# Mutating a minibinder against a Nocardia DUF3806 protein

A loop tryptophan stands out among the helices and strands of the site studied here, on a DUF3806 domain-containing protein from Nocardia.

Target sequence: MGEDRPYSEFELRRLAKQQVSPEFRAWLDREVDDLARLLHVVPRLAELDDPWTVDGLAAIEDAALVRFPNPGETVTDDEMAYLALCARGIGHTYLRAMGVGKWVWVQILDGNPIGAALEFPGIGVYVDPEESIRRVIFGREPATLARELHTLITWDTPVCP

Starting 88-residue minibinder: MEEELERRLEYARRKLRAFEREVRRIGDPIVREALREFRETLREVERLLAEGYDVSMNVFVFYRRDPRGGRPYRPIEILTYDATPRDA

Folding the sequences together gives this model.
């Protein structure tokens, strides 16, 4: 049967070291500048009294749908940078709405580089906002981000973990 | 079916196939229950579309960490929908 192996002590120590790595600290240190850049590239977000709300999620979503009318299998560096800015705004909003949680520096999918994801330890789930924004542009359904946040807020911990 | 609806259904079907592959690897009862729910929801969406509803669908993925398992991140795919009668 194709069951996964437990992490070794080495792997657990490596995971812990990733959280204090210079790369993650640099990523965290860019947050103020990157959120300001997001306000620049999504002007409707900047028009809100509080951009980091459900209304802000709608503004990010609408901007991304316009920016990526026909998203391709591969993306340019500029496109990746745009999506990364969106992901910061989405994650910032989710953390504020939840009132708990934090950014973590992890490799969620094999073959992907290490990156930022959200950890919500009280409910036992992780969210990858870069996947969230990709779902917006590929799925193209209304209110994808607001619905994701609602699902996260109402997430009930399964009775048999 | 309209081209846009076909794209949305094919996207959800693609996610279901990927989720089925991950569930076979993981063996987690909570993840298996999530797969059953995804399948049932997709069938319901297909019935509603055939009955003439406009359906908006969203596919989300959250990740679980299982400290007893080998992989720290186990995907849970979630399909949600809203449906309204067409021309209502």

All structures and outcomes here are computed, not measured at the bench. Each mutant of the binder is made from, and compared with, the best so far, called the working design.

## Methionine 57 to phenylalanine, isoleucine 78 to lysine

Does this pair compromise predicted binding? Yes, and it is dropped. Met57 only grazes target Glu141, while Ile78, on the second strand, rests against target Thr151 and Trp155. A charge may suit that patch poorly, but the mutant cannot be placed reliably and neither mutation is isolated.

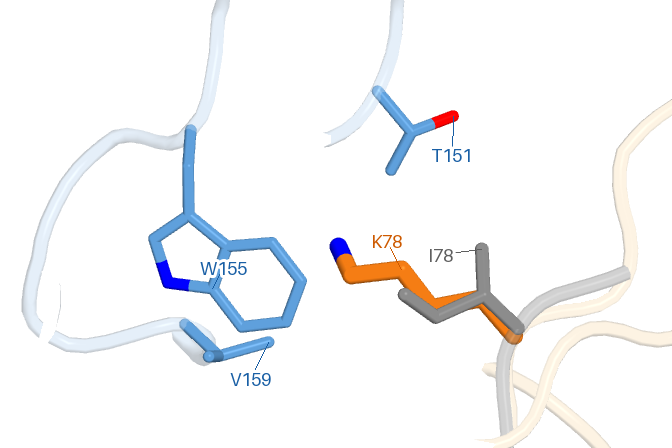
Isoleucine 78 to lysine, old side chain gray and new orange, with target Thr151 and Trp155 in blue. The close-ups each come from a single predicted structure, whose polar contacts are dashed; the description keeps to bonds found in a majority of the models.

## Lysine 15 to glutamate

Does this mutation strengthen the binder's hold? Yes, predicted binding improves, and Glu15 is carried forward. On the first helix, Lys15 sits near the likewise positive target Arg135, whereas glutamate forms a salt bridge with it. Relief of repulsion probably helps. Binder Tyr11 also gains contacts with target Arg135 and Phe138.

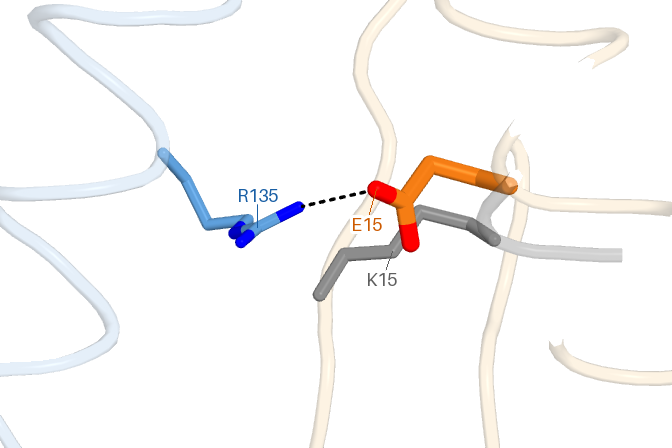
Lysine 15 to glutamate beside target Arg135.

## Isoleucine 26 to methionine, tyrosine 63 to methionine

Is the predicted effect on affinity positive, negative or null? Negative. Loop residue Ile26 just brushes target Asp4, but Tyr63, on the first strand, lies against target Ile108 and Leu109 and hydrogen-bonds to Glu131. Losing its ring and hydroxyl may be responsible, though no dependable complex emerges.

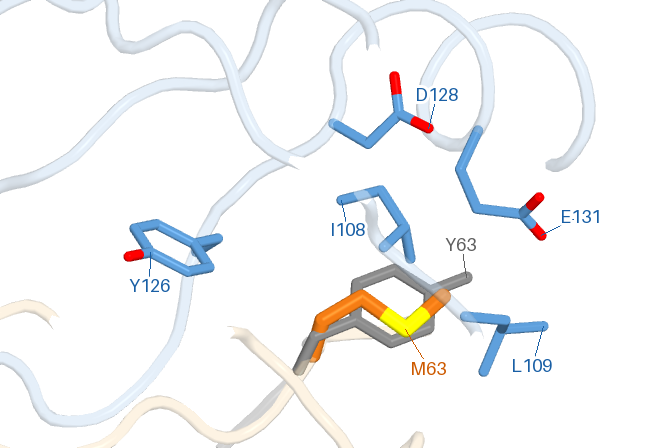
Tyrosine 63 to methionine near target Ile108, Leu109 and Glu131.

## Valine 61 to tyrosine, arginine 68 to phenylalanine

Keep, cut or indifferent? Cut; predicted binding worsens sharply. Val61 fits against target Glu131 and Arg135, while loop residue Arg68 hardly reaches target Pro6. Tyrosine might crowd the target helix, but with two mutations and uncertain placement, that is a guess.

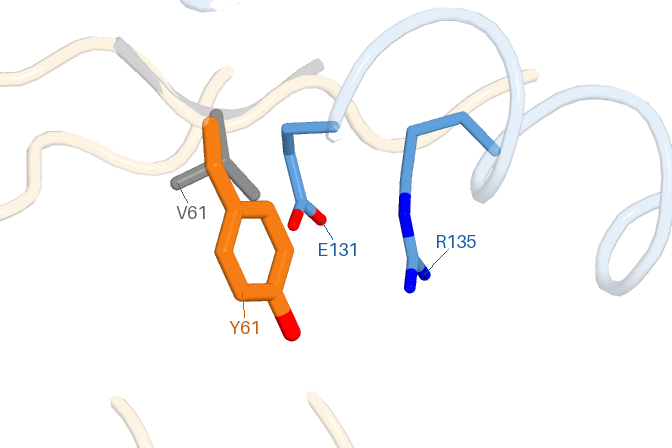
Valine 61 to tyrosine beside target Glu131 and Arg135.

## Tyrosine 63 to threonine

What is the net effect on binding? A predicted loss. Threonine preserves the backbone hydrogen bond to target Tyr126 and still touches Ile108, but gives up target Leu109, Asp128 and Glu131. It seems too short to replace tyrosine's ring and distant hydroxyl.

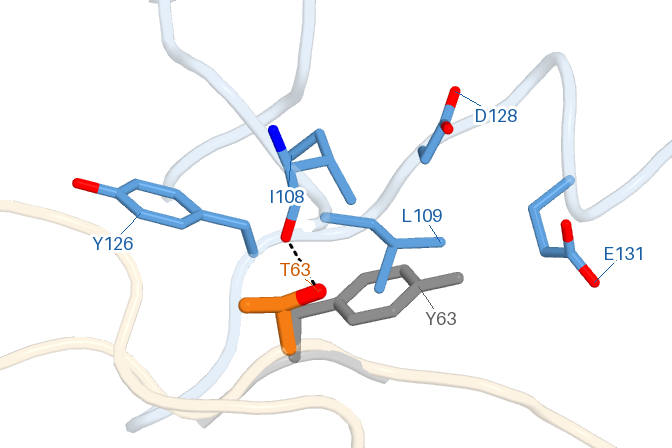
Tyrosine 63 to threonine near target Ile108, Tyr126 and Glu131.

## Arginine 8 to glutamate, isoleucine 30 to glutamine

How does this mutant rank against the working design? Far below it in predicted binding. Arg8 forms a salt bridge with target Glu141, and Ile30, on the second helix, touches target Val159. Charge reversal plausibly repels Glu141, although the complex is uncertain and glutamine may contribute.

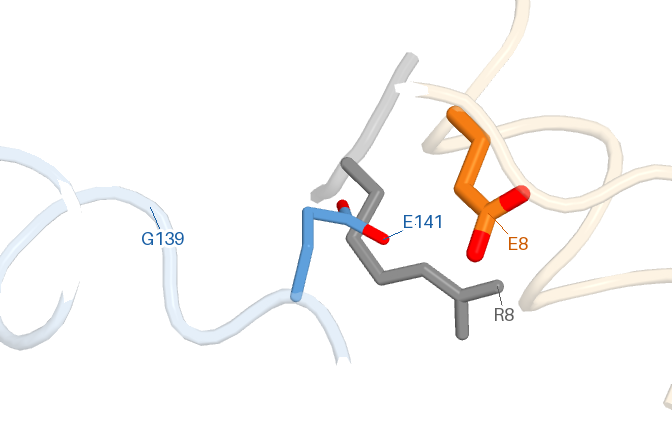
Arginine 8 to glutamate beside target Gly139 and Glu141.

## Tyrosine 11 to alanine, tyrosine 63 to asparagine

Does replacing both tyrosines compromise predicted binding? Yes, severely. Tyr11 covers target Phe138 and Gly139, and Tyr63 covers target Ile108 and Leu109. No reliable arrangement emerges, but the smaller side chains presumably sacrifice packing at both patches.

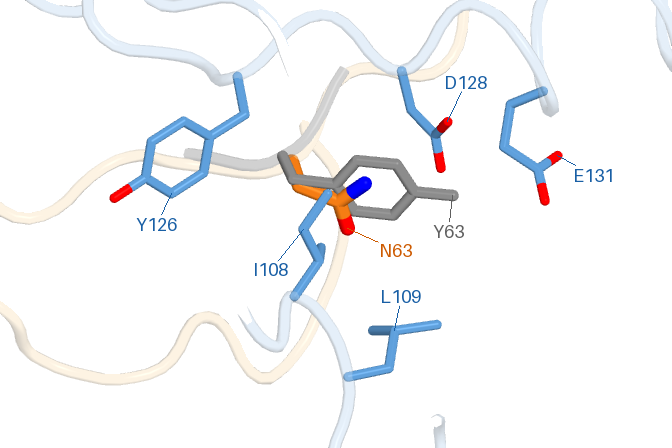
Tyrosine 63 to asparagine near target Ile108, Leu109 and Glu131.

## Methionine 57 to phenylalanine, phenylalanine 62 to leucine

Does this pair tighten the binder's grip? Yes, modelled binding strengthens, and both mutations join the working design. Where Met57 skims target Glu141, Phe57 hydrogen-bonds to it through the backbone. Leu62 touches less than Phe62 but remains against the hydrophobic target residues Leu152 and Trp155. The first strand may settle better, though neither mutation can be credited alone.

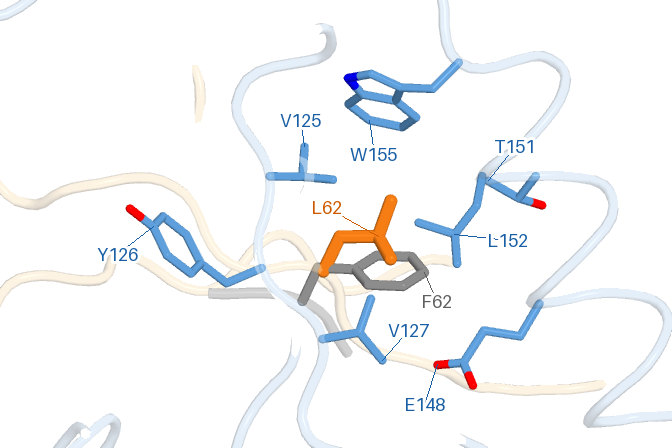
Phenylalanine 62 to leucine beside target Leu152 and Trp155.

## Glycine 69 to asparagine, tyrosine 81 to aspartate

Is the expected effect on affinity positive, negative or null? Strongly negative. Loop residue Gly69 scarcely meets target Glu11, and second-strand Tyr81 only grazes target Arg147. These contacts do not explain the loss, and the mutant's placement is unresolved.

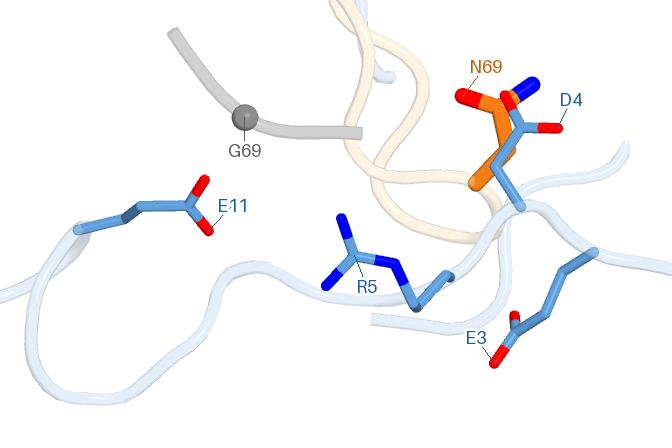
Glycine 69 to asparagine, overlaid on the working design's pose, near target Asp4 and Glu11.

## Tyrosine 73 to proline

Is this one to keep, one to cut or a tie? Keep; predicted binding improves, so Pro73 stays. In this loop, tyrosine touches target Gln107 and Ile108, whereas proline lies against Ile108 and Tyr126. The binder shifts, and its Ser56 gains contacts with target Pro142 and Arg147. Proline's rigid ring may steady the loop.

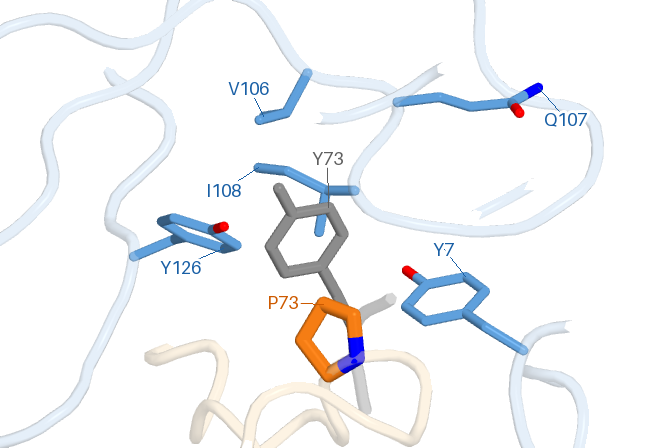
Tyrosine 73 to proline beside target Gln107, Ile108 and Tyr126.

## Tyrosine 81 to lysine

What does this mutation do to binding overall? It brings a large predicted loss, with no trustworthy complex. Tyr81's marginal contact with target Arg147 cannot account for that; perhaps the ring supports the binder's own fold.

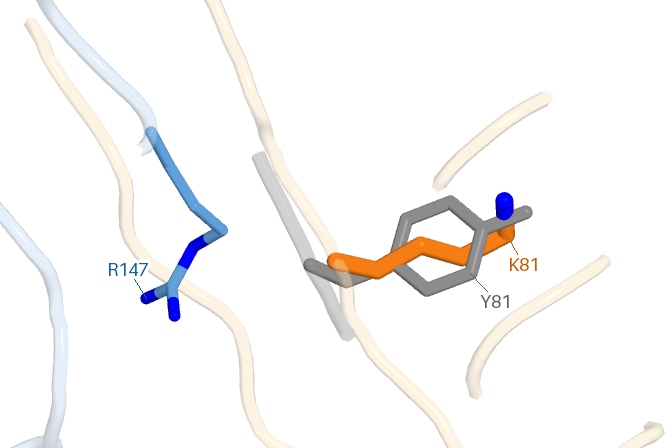
Tyrosine 81 to lysine, overlaid on the working design's pose, near target Arg147.

## Glutamate 15 to phenylalanine, arginine 65 to methionine

Where does this mutant rank in predicted binding? Above the working design, which it replaces. Phe15 trades the salt bridge with target Arg135 for packing against it. Met65 loses arginine's salt bridge to target Glu119 but retains the packing along Gly124 to Tyr126 and the backbone bond to Gly124. Binder Val59 and Val61 also gain contacts with Arg135, so closer fit may outweigh the lost charge pairs.

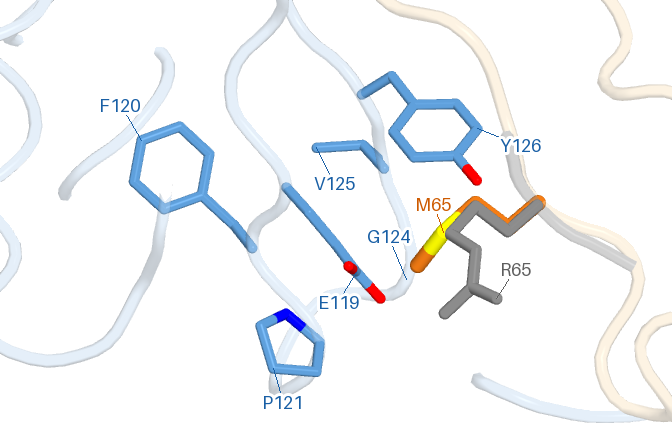
Arginine 65 to methionine beside target Glu119, Gly124 and Tyr126.

## Isoleucine 26 to threonine, phenylalanine 60 to serine

Do these mutations compromise predicted binding? No, it is about the same, and the working design stands. Thr26 eases off target Asp4. Phe60 spans target Val127, Glu148, Thr151 and Leu152, of which serine retains only Glu148. New hydrogen bonds from binder Asn58 to target Pro142 and Arg147 may compensate.

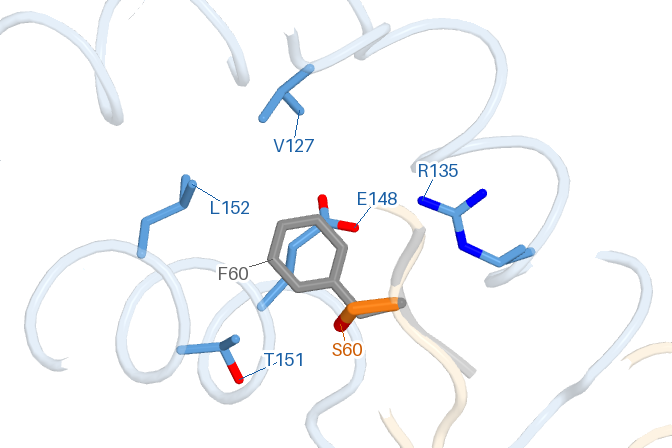
Phenylalanine 60 to serine near target Val127, Glu148 and Leu152.

## Valine 59 to aspartate, threonine 80 to glutamine

Does this pair strengthen the hold on the target? No, predicted binding is much weaker. Asp59 forms a salt bridge with target Arg135 in place of valine's backbone bond, and Gln80 hydrogen-bonds to target Thr151 instead of Arg147. Binder Tyr11, Arg25 and Ser56 lose contacts, suggesting a wider disturbance of the fit.

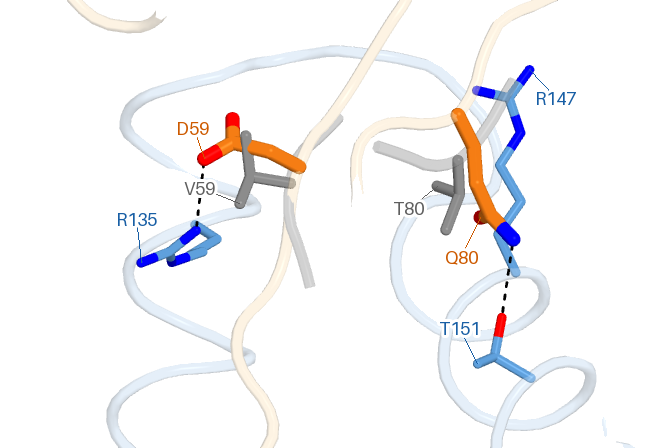
Valine 59 to aspartate and threonine 80 to glutamine with target Arg135, Arg147 and Thr151.

## Tyrosine 81 to proline

Is the computed effect on affinity positive, negative or null? Heavily negative, and the binder cannot be positioned with confidence. Tyrosine's faint contact with target Arg147 again explains little. Proline removes the aromatic ring and a backbone hydrogen-bond donor, possibly unsettling the second strand.

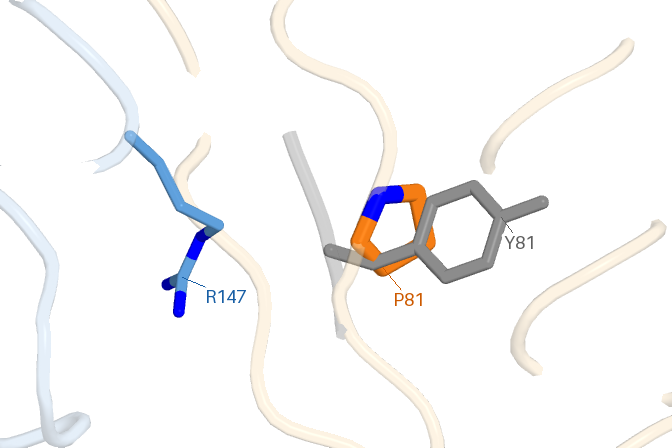
Tyrosine 81 to proline, overlaid on the working design's pose, near target Arg147.

## Phenylalanine 57 to tyrosine, phenylalanine 60 to tyrosine

What is the call: keep, cut or indifferent? Cut; predicted binding falls steeply. Tyr57 loses the backbone bond to target Glu141. Tyr60 leaves target Val127, Thr151 and Leu152 for Arg135 and the backbone of Thr144. Either added hydroxyl may disrupt the fit by needing room and a polar partner.

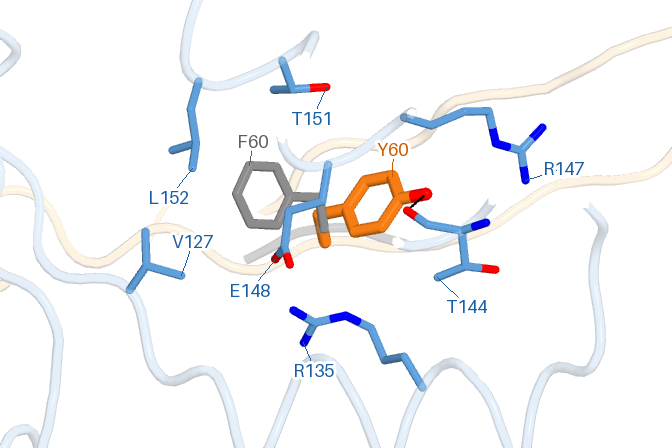
Phenylalanine 60 to tyrosine near target Arg135, Thr144 and Leu152.

## Phenylalanine 57 to arginine

What is the net result for binding? A large predicted loss, leaving the complex undefined. Phe57 bonds to target Glu141 through its backbone, which arginine could also do. The hydrophobic side chain may therefore help hold the strand in place.

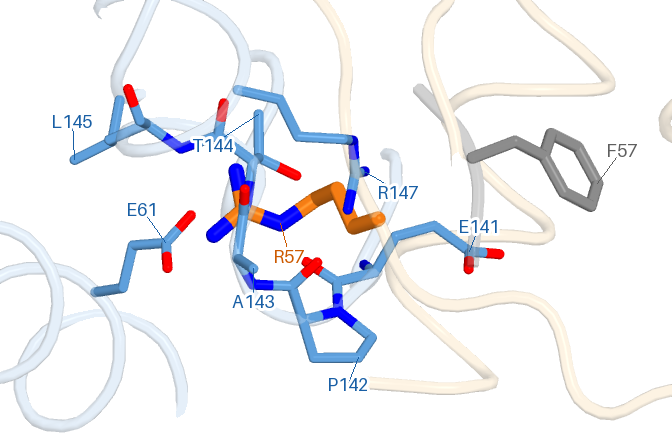
Phenylalanine 57 to arginine, overlaid on the working design's pose, near target Glu141 and Arg147.

## Aspartate 82 to glutamine

How should this mutant rank against the working design? About level in predicted binding, so it is not adopted. Neutral glutamine gives up the second strand's salt bridge with target Arg147, but binder Asn58 picks up that arginine, possibly offsetting the loss.

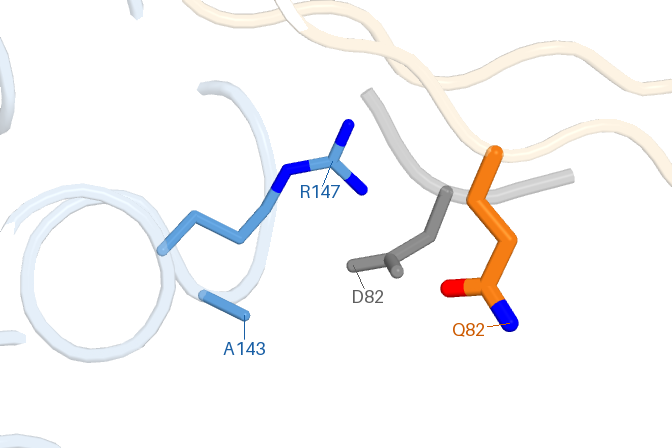
Aspartate 82 to glutamine beside target Ala143 and Arg147.

## What this target wants from a binder

The best design carries Phe15, Phe57, Leu62, Met65 and Pro73. Its interface is confidently modelled, and its predicted binding ranks far above the start.

Final sequence: MEEELERRLEYARRFLRAFEREVRRIGDPIVREALREFRETLREVERLLAEGYDVSFNVFVLYRMDPRGGRPPRPIEILTYDATPRDA

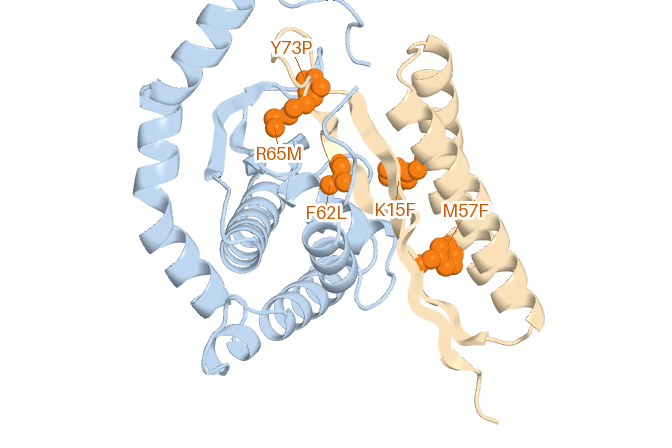
The final complex, target pale blue and binder pale orange, with side chains that differ from the start as orange spheres.

The predictions favor a first strand anchored by backbone hydrogen bonds to target Gly124, Tyr126, Arg135 and Glu141. Along it, they favor tyrosine at binder position 63, reaching target Ile108 and Glu131, and phenylalanine at 57, with proline at 73 in the following loop. Facing target Arg135, position 15 does better acidic or aromatic than positive.

Paired mutations give less certain support for a positive residue at 8 opposite target Glu141, an aromatic at 11, a compact side chain at 61, methionine at 65, and aliphatic residues at 62 and 78 against target Trp155. Serine at 60 and glutamine at 82 appear tolerated.

The predictions disfavor shortening Tyr63, placing arginine at 57, and replacing Tyr81 with a charged residue or proline, despite its minimal contact. Overall, they appear to reward preserved packing and backbone bonding more consistently than added salt bridges.